Target, an XRE family transcriptional regulator from Bacillota: MKAEYKNLYEKFGLNVVYYRKRKKLTQLQLAELADIDRSHISAIELGNVGVSFDVIFKLCEVLDIKPKDLFDFRD

Starting antibody Fv, numbered sequentially along each chain: VH: QVELVQSGAEVKKPGESLKISCKGSGYNFLRYYLGWVRQAPGKGLEWMGEIFPFPGGAEYSPSFQGQVTISADKSISTAYLQWSSLKASDTAMYYCARYEDYDSTLDYWGQGTLVTVSS VL: DIALTQPASVSGSPGQSITISCTGTSSDGIDIDYVSWYQQHPGKAPKLMIYEASKRASGVSNRFSGSKSGNTASLTISGLQAEDEADYYCSSVDKSTNGYVFGGGTKLTVL

Predicted starting complex, target first:
């Protein structure tokens, strides 16, 4: 992950927080539904790790959202 | 040193509008939901709704849907609770509170804003 | 109609243990794993004491403990002290409304 993109990763993570909490899910509950480690969910939400397309699509399925919603950075 | 500082007490007449504020500091305002809780004099706590400041999306308790507007100005780390037309039954203490990042719990609370609506 | 039922009041003497219950009126809409407990002294904002049914918030004395069984959560205060005299509220997530709900509150008197 390039440092120059850190802000974009953080905004992506903010969208994950938003949609997860809108469904009243803890990180552990989201991790279980998405078949991902809770620590990986935490790192995604903080913008500390890149995310594969497979993970993106799984998160969207669990959160009942579209991929574009995770990329809406509200700029 | 998370702080939520609310605007001062208000004395209003029925039919007047009002917008009260809650300023967050000591944390990343965009990363946390912020909720509003009402407490009528001598009564219990009532959840009114919440907002996530990053997108500005608000959610409301069914009891308060259409009764108030919750908004935020992320540029000044401030959330708002607003009435277009106050009623005497709106007399209460109003708290803002921050949700914990990873759980649906209210871990930091503002000091409260007392709103008194009387003729 | 989702509600959390608490006793209106409880009392105890200094040094005793007391327990405050919080029972969901419908098990379908209340997630007892997300029960939180708040303490409120007169004229003050509520303070988070317990979250996720049994976890103590930072800085909260180990005299405060939470537990759950069925659709009931419990707050236990051991070694009761005068400063524990306050109102106590439970809360949880209401899955049916995508919202939050508080119990009616319990007044604790220390005799």
């Amino acid at each position: 992950m390039k440092a120059e993109y850190k802000n974009l990763y953080e905004k992506f993570g903010l969208n994950v927080v938003y949609y997860r909490k809108r469904k009243k899910l803890t990180q552990l509950q989201l991790a279980e539904l998405a078949d991902i480690d809770r620590s990986h969910i935490s790192a995604i939400e903080l913008g500390n790790v890149g995310v594969s397309f497979d993970v993106i699509f799984k998160l969207c399925e669990v959160l009942d959202i579209k991929p574009k919603d995770l990329f809406d950075f509200r700029d | 040193q998370v702080e939520l500082v609310q605007s001062g007490a208000e004395v209003k007449k029925p039919g007047e509008s009002l917008k009260i504020s809650c300023k967050g500091s000591g944390y990343n305002f965009l990363r946390y939901y912020l909720g509003w809780v009402r407490q009528a004099p001598g009564k219990g706590l009532e959840w009114m709704g919440e907002i996530f400041p990053f997108p500005g999306g608000a959610e409301y308790s069914p009891s308060f849907q259409g009764q108030v507007t919750i908004s935020a100005d992320k540029s000044i780390s401030t959330a708002y609770l607003q009435w277009s037309s106050l009623k005497a039954s709106d007399t209460a203490m109003y708290y803002c509170a921050r949700y914990e990042d990873y759980d649906s719990t209210l871990d930091y609370w503002g000091q409260g804003t007392l709103v008194t609506v009387s003729s | 109609d989702i509600a959390l039922t608490q006793p209106a009041s409880v009392s105890g003497s200094p040094g005793q243990s007391i327990t405050i219950s919080c029972t969901g009126t419908s098990s379908d809409g209340i997630d007892i794993d997300y029960v939180s407990w708040y303490q409120q002294h007169p004229g003050k904002a509520p303070k988070l004491m317990i979250y996720e049914a049994s976890k103590r918030a930072s800085g909260v004395s180990n005299r405060f403990s939470g537990s759950k069984s069925g659709n009931t959560a419990s707050l236990t205060i051991s070694g009761l002290q005068a400063e524990d005299e306050a109102d106590y509220y439970c809360s949880s997530v209401d899955k049916s409304t995508n919202g939050y709900v508080f119990g009616g509150g319990t007044k604790l008197t220390v005799l």

All structures and changes in binding described here come from computation, not from measurement.

## Variant 1

Heavy-chain R31→Q, Y33→L and F52→V give a predicted loss against the starting design, which remains the template. In that design, R31 lies against target L14 and L46 and hydrogen-bonds to the target E45 backbone, while the rings of Y33 and F52 together cover target L14, V17, Y18 and K21. The variant cannot be placed reliably, so its contacts are unknown. Smaller side chains may cover this helical surface less well.

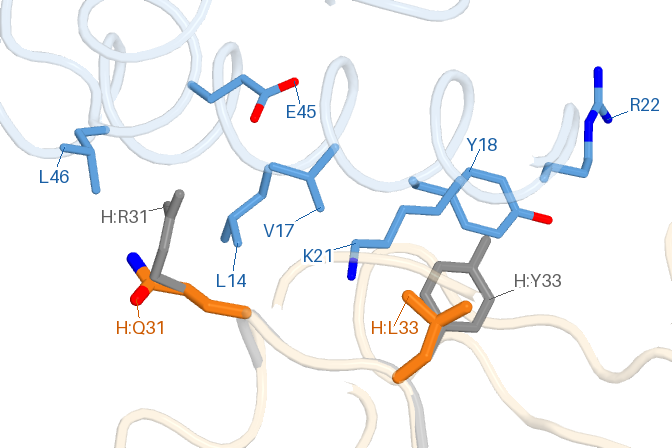
Heavy-chain R31→Q and Y33→L laid onto the template's pose near target L14, Y18, K21 and E45, with old side chains gray, new ones orange and target residues blue. Each close-up shows one of several predicted models, with close polar atoms joined by dashes; a bond that most other predictions lack is treated as absent in the text.

## Variant 2

Heavy-chain Y33→F with Y102→D brings a predicted gain. Y102 only rests against target Q27, whereas D102 forms salt bridges with target R20 and R38, touches T26 and Q27, and hydrogen-bonds to R20 and the Q27 backbone. A small acid plausibly suits these basic surroundings better than a ring.

Lacking the hydroxyl, F33 gives up a hydrogen bond to the target Y18 backbone, but still covers Y18 and K21 and reaches R22. Light-chain N98 loses its contacts with target R22 and K24. Both mutations enter the template.

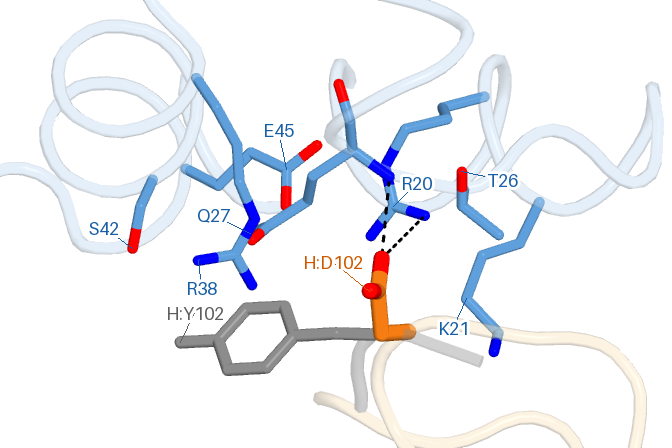
Heavy-chain Y102→D beside target R20, T26, Q27 and R38.

## Variant 3

With heavy-chain F52→Y and E100→D, the result is a predicted loss. F52 touches target V17 and Y18, but Y52 keeps only Y18, perhaps because a hydroxyl fits this nonpolar patch poorly. D100 preserves the bond from its backbone to target K21. Nearby, heavy-chain F54 trades target K11 and F73 for N15, and the heavy-chain D102 backbone lets go of target R20.

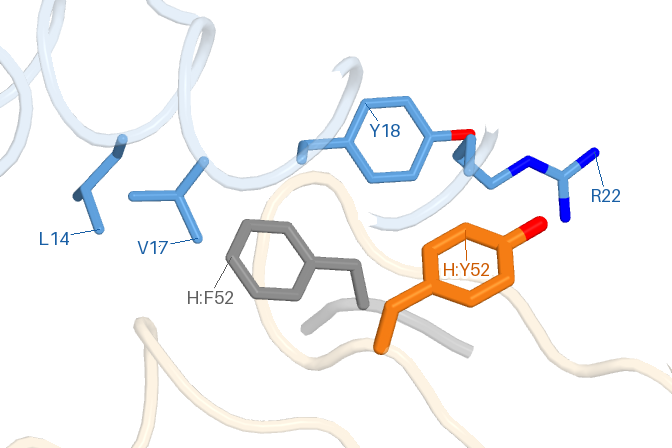
Heavy-chain F52→Y with target L14, V17, Y18 and R22.

## Variant 4

Heavy-chain E59→W, E100→F and D101→Y produce a large predicted loss. In the template, E59 forms a salt bridge with target R22, and the backbones of E100 and D101 bond to target K21 and R20, respectively. No dependable arrangement emerges for the variant. Replacing these acids with aromatic rings may both crowd the interface and weaken attraction to a positively charged stretch.

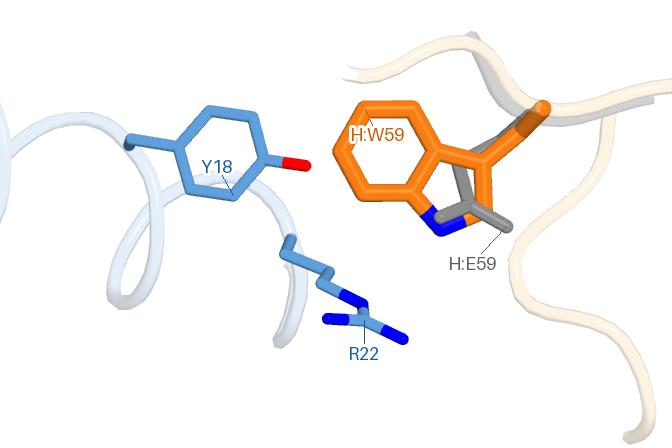
Heavy-chain E59→W near target Y18 and R22.

## Variant 5

Pairing heavy-chain F54→Y with E100→M leads to a large predicted loss. The template's F54 sits among target K11, L14, F73 and R74, while E100 bonds through its backbone to target K21. An added hydroxyl could be hard to accommodate among those neighbours, but the modelled complex is too uncertain to show this or to separate the mutations.

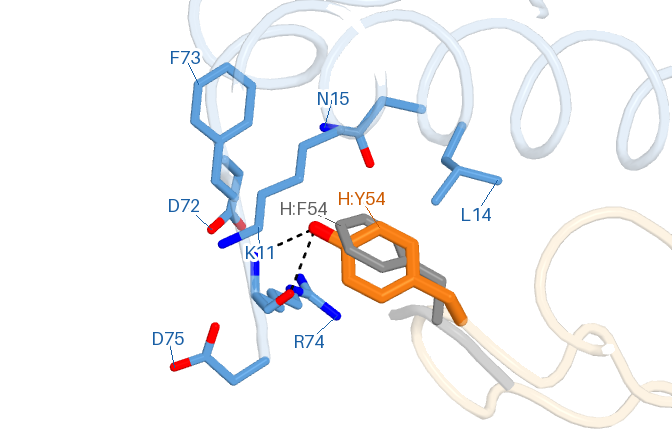
Heavy-chain F54→Y among target K11, L14, F73 and R74.

## Variant 6

Heavy-chain P55→N, E100→L and D103→S yield a large predicted gain. N55 keeps the proline's contacts with target Y18 and R74 and adds a hydrogen bond from its own backbone to R74. Replacing proline frees a backbone NH and relaxes the loop's geometry, which may help.

L100 and S103 bond through their backbones to target K21, just as their predecessors do. Heavy-chain F54 loses target R74, and heavy-chain D102 loses its backbone bond to target R20. These modest shifts do not fully explain the size of the gain. All three mutations carry forward into the template.

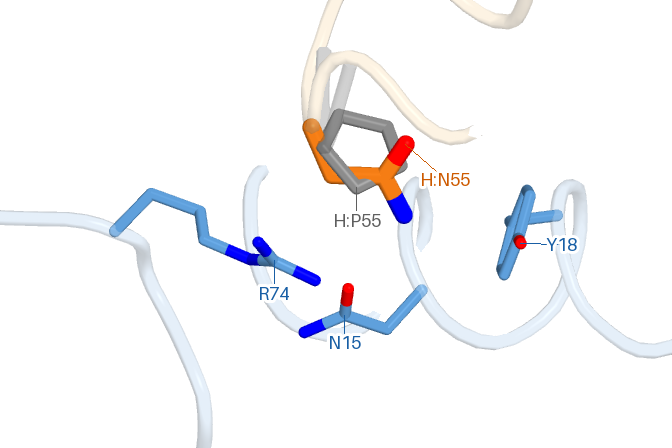
Heavy-chain P55→N beside target N15, Y18 and R74.

## Variant 7

For heavy-chain F52→W, Y99→H and D101→G, a large loss is predicted. W52 retains the contacts with target L14, V17 and Y18 and even adds a hydrogen bond to the L14 backbone. However, G101 loses the backbone bond that D101 makes to target K21, and H99 loses a marginal contact with the same lysine. Heavy-chain L100 and D102 also give up their hydrogen bonds to target K21 and Q27, suggesting that CDR-H3 is less well seated.

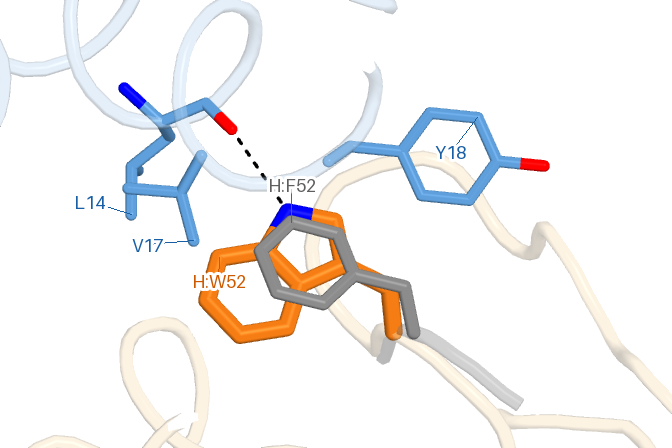
Heavy-chain F52→W against target L14, V17 and Y18.

## Variant 8

Heavy-chain F52→V plus D102→H comes out as a large predicted loss, with no trustworthy placement on the target. Valine probably cannot span target L14, V17 and Y18 as the phenyl ring does. Histidine lacks the negative charge with which D102 pairs with target R20. Either change could account for the result.

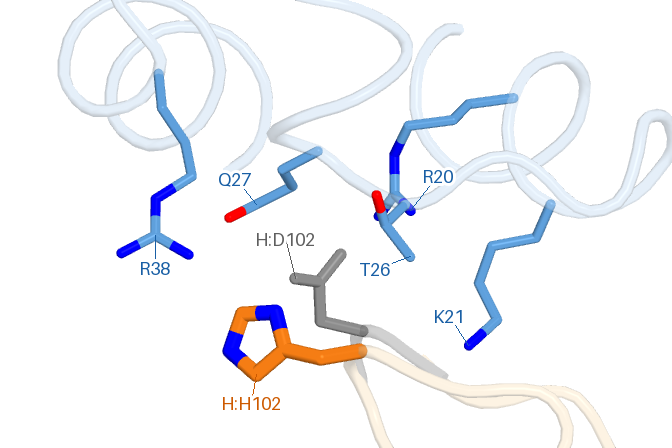
Heavy-chain D102→H laid onto the template's pose near target R20, T26, Q27 and R38.

## Variant 9

Heavy-chain N55→V and D102→F register a predicted loss. V55 still touches target Y18 and R74, but its backbone no longer bonds to R74. F102 keeps only the contact with target Q27, giving up the R20 salt bridge, the T26 contact and the bond to the Q27 backbone. Nonpolar contact seems a poor substitute for these polar interactions.

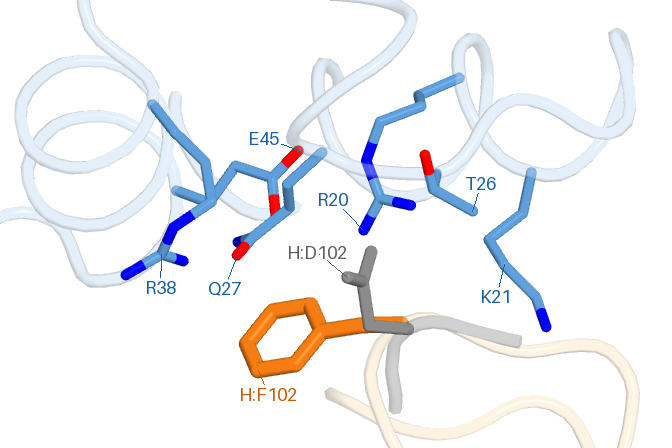
Heavy-chain D102→F with target R20, T26 and Q27.

## Variant 10

Introducing heavy-chain N55→T and D102→L also gives a predicted loss. T55 stays against target Y18 and R74 without the hydrogen bond, so a polar side chain alone does not preserve it. L102 is close to aspartate in shape but uncharged, and it touches only target Q27. This suggests that the carboxylate matters beyond its size, although the mutations are not separated.

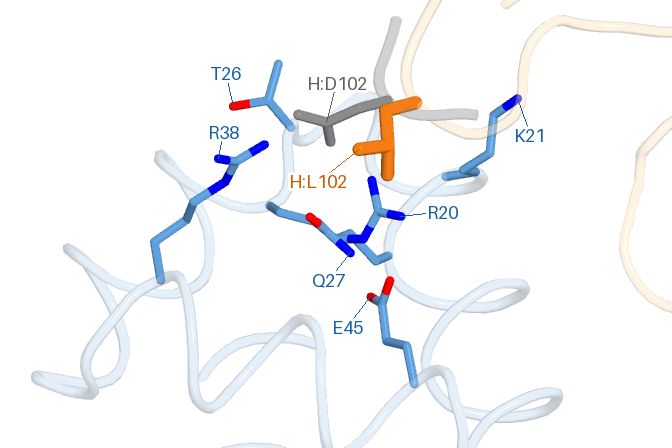
Heavy-chain D102→L beside target R20, T26 and Q27.

## Variant 11

Heavy-chain F52→S, N55→L and S104→D add up to a large predicted loss. S52 keeps target Y18 but leaves L14 and V17, L55 lacks the bond to target R74, and heavy-chain F54 slips off target K11 and F73. Where S104 only grazes target K24, D104 rests against it and forms a salt bridge with target K21. Heavy-chain E50 and E59 also gain salt bridges to target R22. The extra charge pairs apparently cannot offset what is lost around the hydrophobic patch.

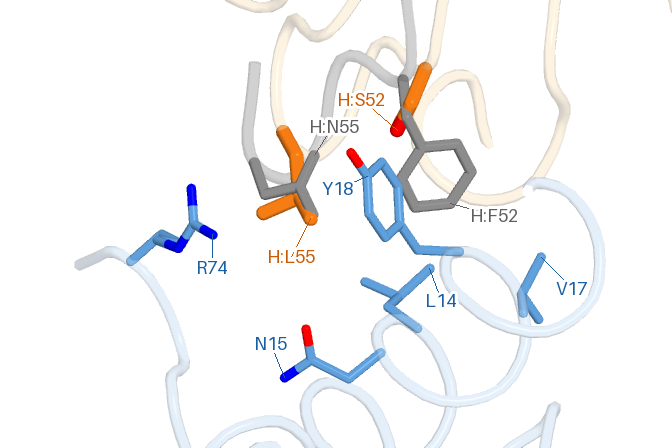
Heavy-chain N55→L and F52→S with target L14, V17, Y18 and R74.

## Variant 12

Combining heavy-chain F52→W with light-chain N98→I results in a large predicted loss. W52 again keeps the phenylalanine's contacts and bonds to the target L14 backbone. I98 touches target K24 but loses the backbone hydrogen bond to it. As in variant 7, heavy-chain positions 100 to 102 lose hydrogen bonds to target K21 and Q27. The repetition hints that the larger ring fits locally at the expense of CDR-H3.

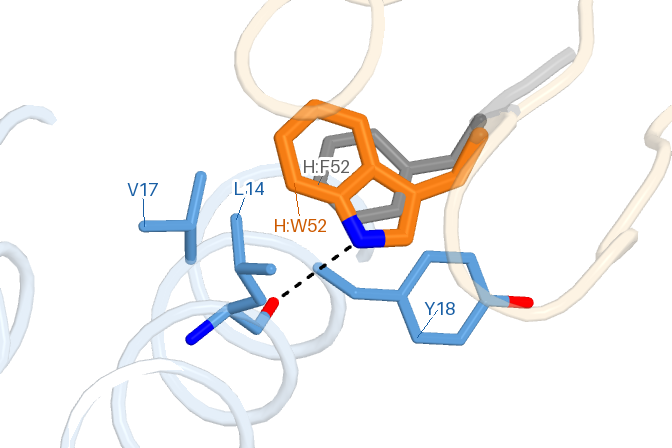
Heavy-chain F52→W next to target L14, V17 and Y18.

## Variant 13

Heavy-chain D102→Y and S103→D, both returns to starting residues, bring a predicted loss. Y102 meets only target Q27, without the aspartate's salt bridge to target R20 or its bond to the Q27 backbone. D103 keeps the backbone bond to target K21, while heavy-chain N55 loses its bond to target R74. The contacts point to position 102 as the likelier cause.

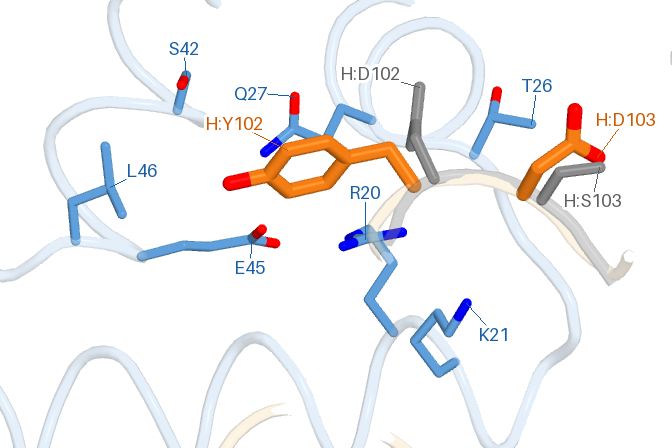
Heavy-chain D102→Y and S103→D near target R20, K21, T26 and Q27.

## Variant 14

Heavy-chain R31→M and N55→I, together with light-chain Y34→V, show a large predicted loss. M31 still touches target L14 but cannot replace the arginine's hydrogen bond to the target E45 backbone. I55 loses the bond to target R74. Y34 covers target T26 and Q29 and hydrogen-bonds to Q29, whereas V34 merely brushes T26. Heavy-chain D102 also loses its polar links to target R20 and Q27, so the cost is probably spread across the interface.

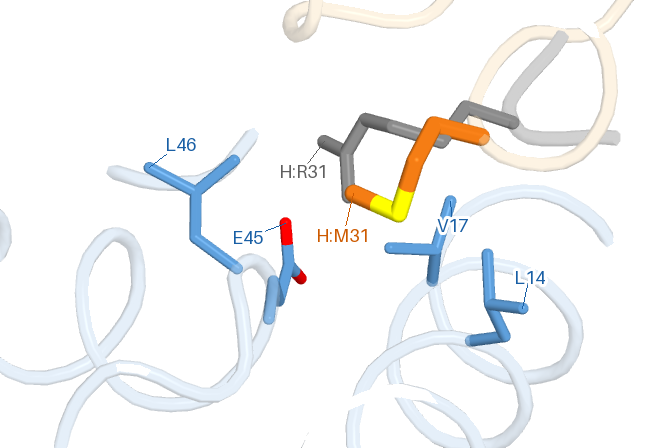
Heavy-chain R31→M with target L14, V17, E45 and L46.

## Variant 15

Heavy-chain L100→E and S104→Q give a predicted gain. Q104 lies against target K24, which the shorter serine scarcely reaches. E100 keeps the backbone bond to target K21, and its charge may suit the basic surface, though no salt bridge appears. Heavy-chain F54 regains target R74 and the heavy-chain D102 backbone regains target R20, while heavy-chain D101 loses its bond to target K21. Both mutations are kept.

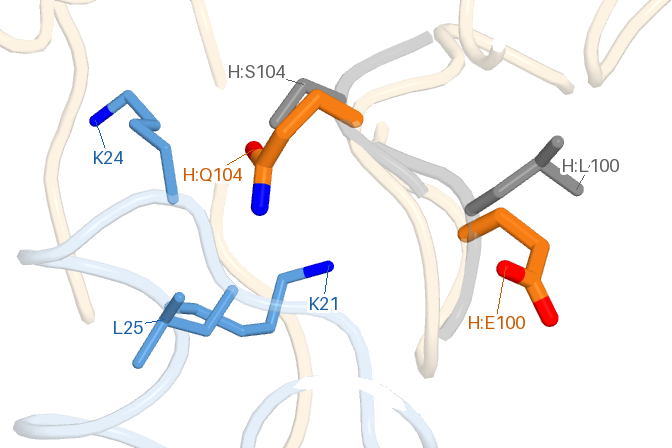
Heavy-chain S104→Q and L100→E beside target K21, K24 and L25.

## What the predictions favor

Variant 15 is the best design overall, a large predicted gain over the start. It differs from the start by heavy-chain Y33→F, P55→N, Y102→D, D103→S and S104→Q.

Final sequence: VH: QVELVQSGAEVKKPGESLKISCKGSGYNFLRYFLGWVRQAPGKGLEWMGEIFPFNGGAEYSPSFQGQVTISADKSISTAYLQWSSLKASDTAMYYCARYEDDSQTLDYWGQGTLVTVSS VL: DIALTQPASVSGSPGQSITISCTGTSSDGIDIDYVSWYQQHPGKAPKLMIYEASKRASGVSNRFSGSKSGNTASLTISGLQAEDEADYYCSSVDKSTNGYVFGGGTKLTVL

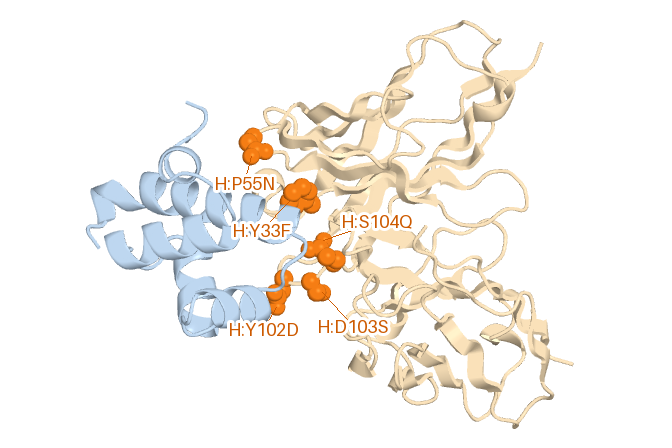
The whole final complex, with the target pale blue, the binder pale orange and side chains that differ from the start as orange spheres.

Every variant combines mutations, so preferences at single positions are inferences. On the target patch around L14, V17, Y18 and F73, the predictions favor phenylalanines at heavy-chain 33, 52 and 54. Asparagine fares best at heavy-chain 55, although its bond to target R74 is absent from the final model and may not be the reason.

Along target R20 to Q27, they favor aspartate at heavy-chain 102, supported by CDR-H3 backbone bonds to target R20 and K21 and by heavy-chain E50 and Q104 at target K24. Heavy-chain 100 binds through its backbone, and both glutamate and leucine appear there in predicted gains. Heavy-chain R31 and light-chain Y34 and N98 supply further contacts that seem worth keeping.

The changes to avoid are those that accompany predicted losses: smaller or larger residues at heavy-chain 52, a hydroxyl on the ring at 52 or 54, removal of the acid at 102, and wholesale replacement of polar contact residues with hydrophobic ones.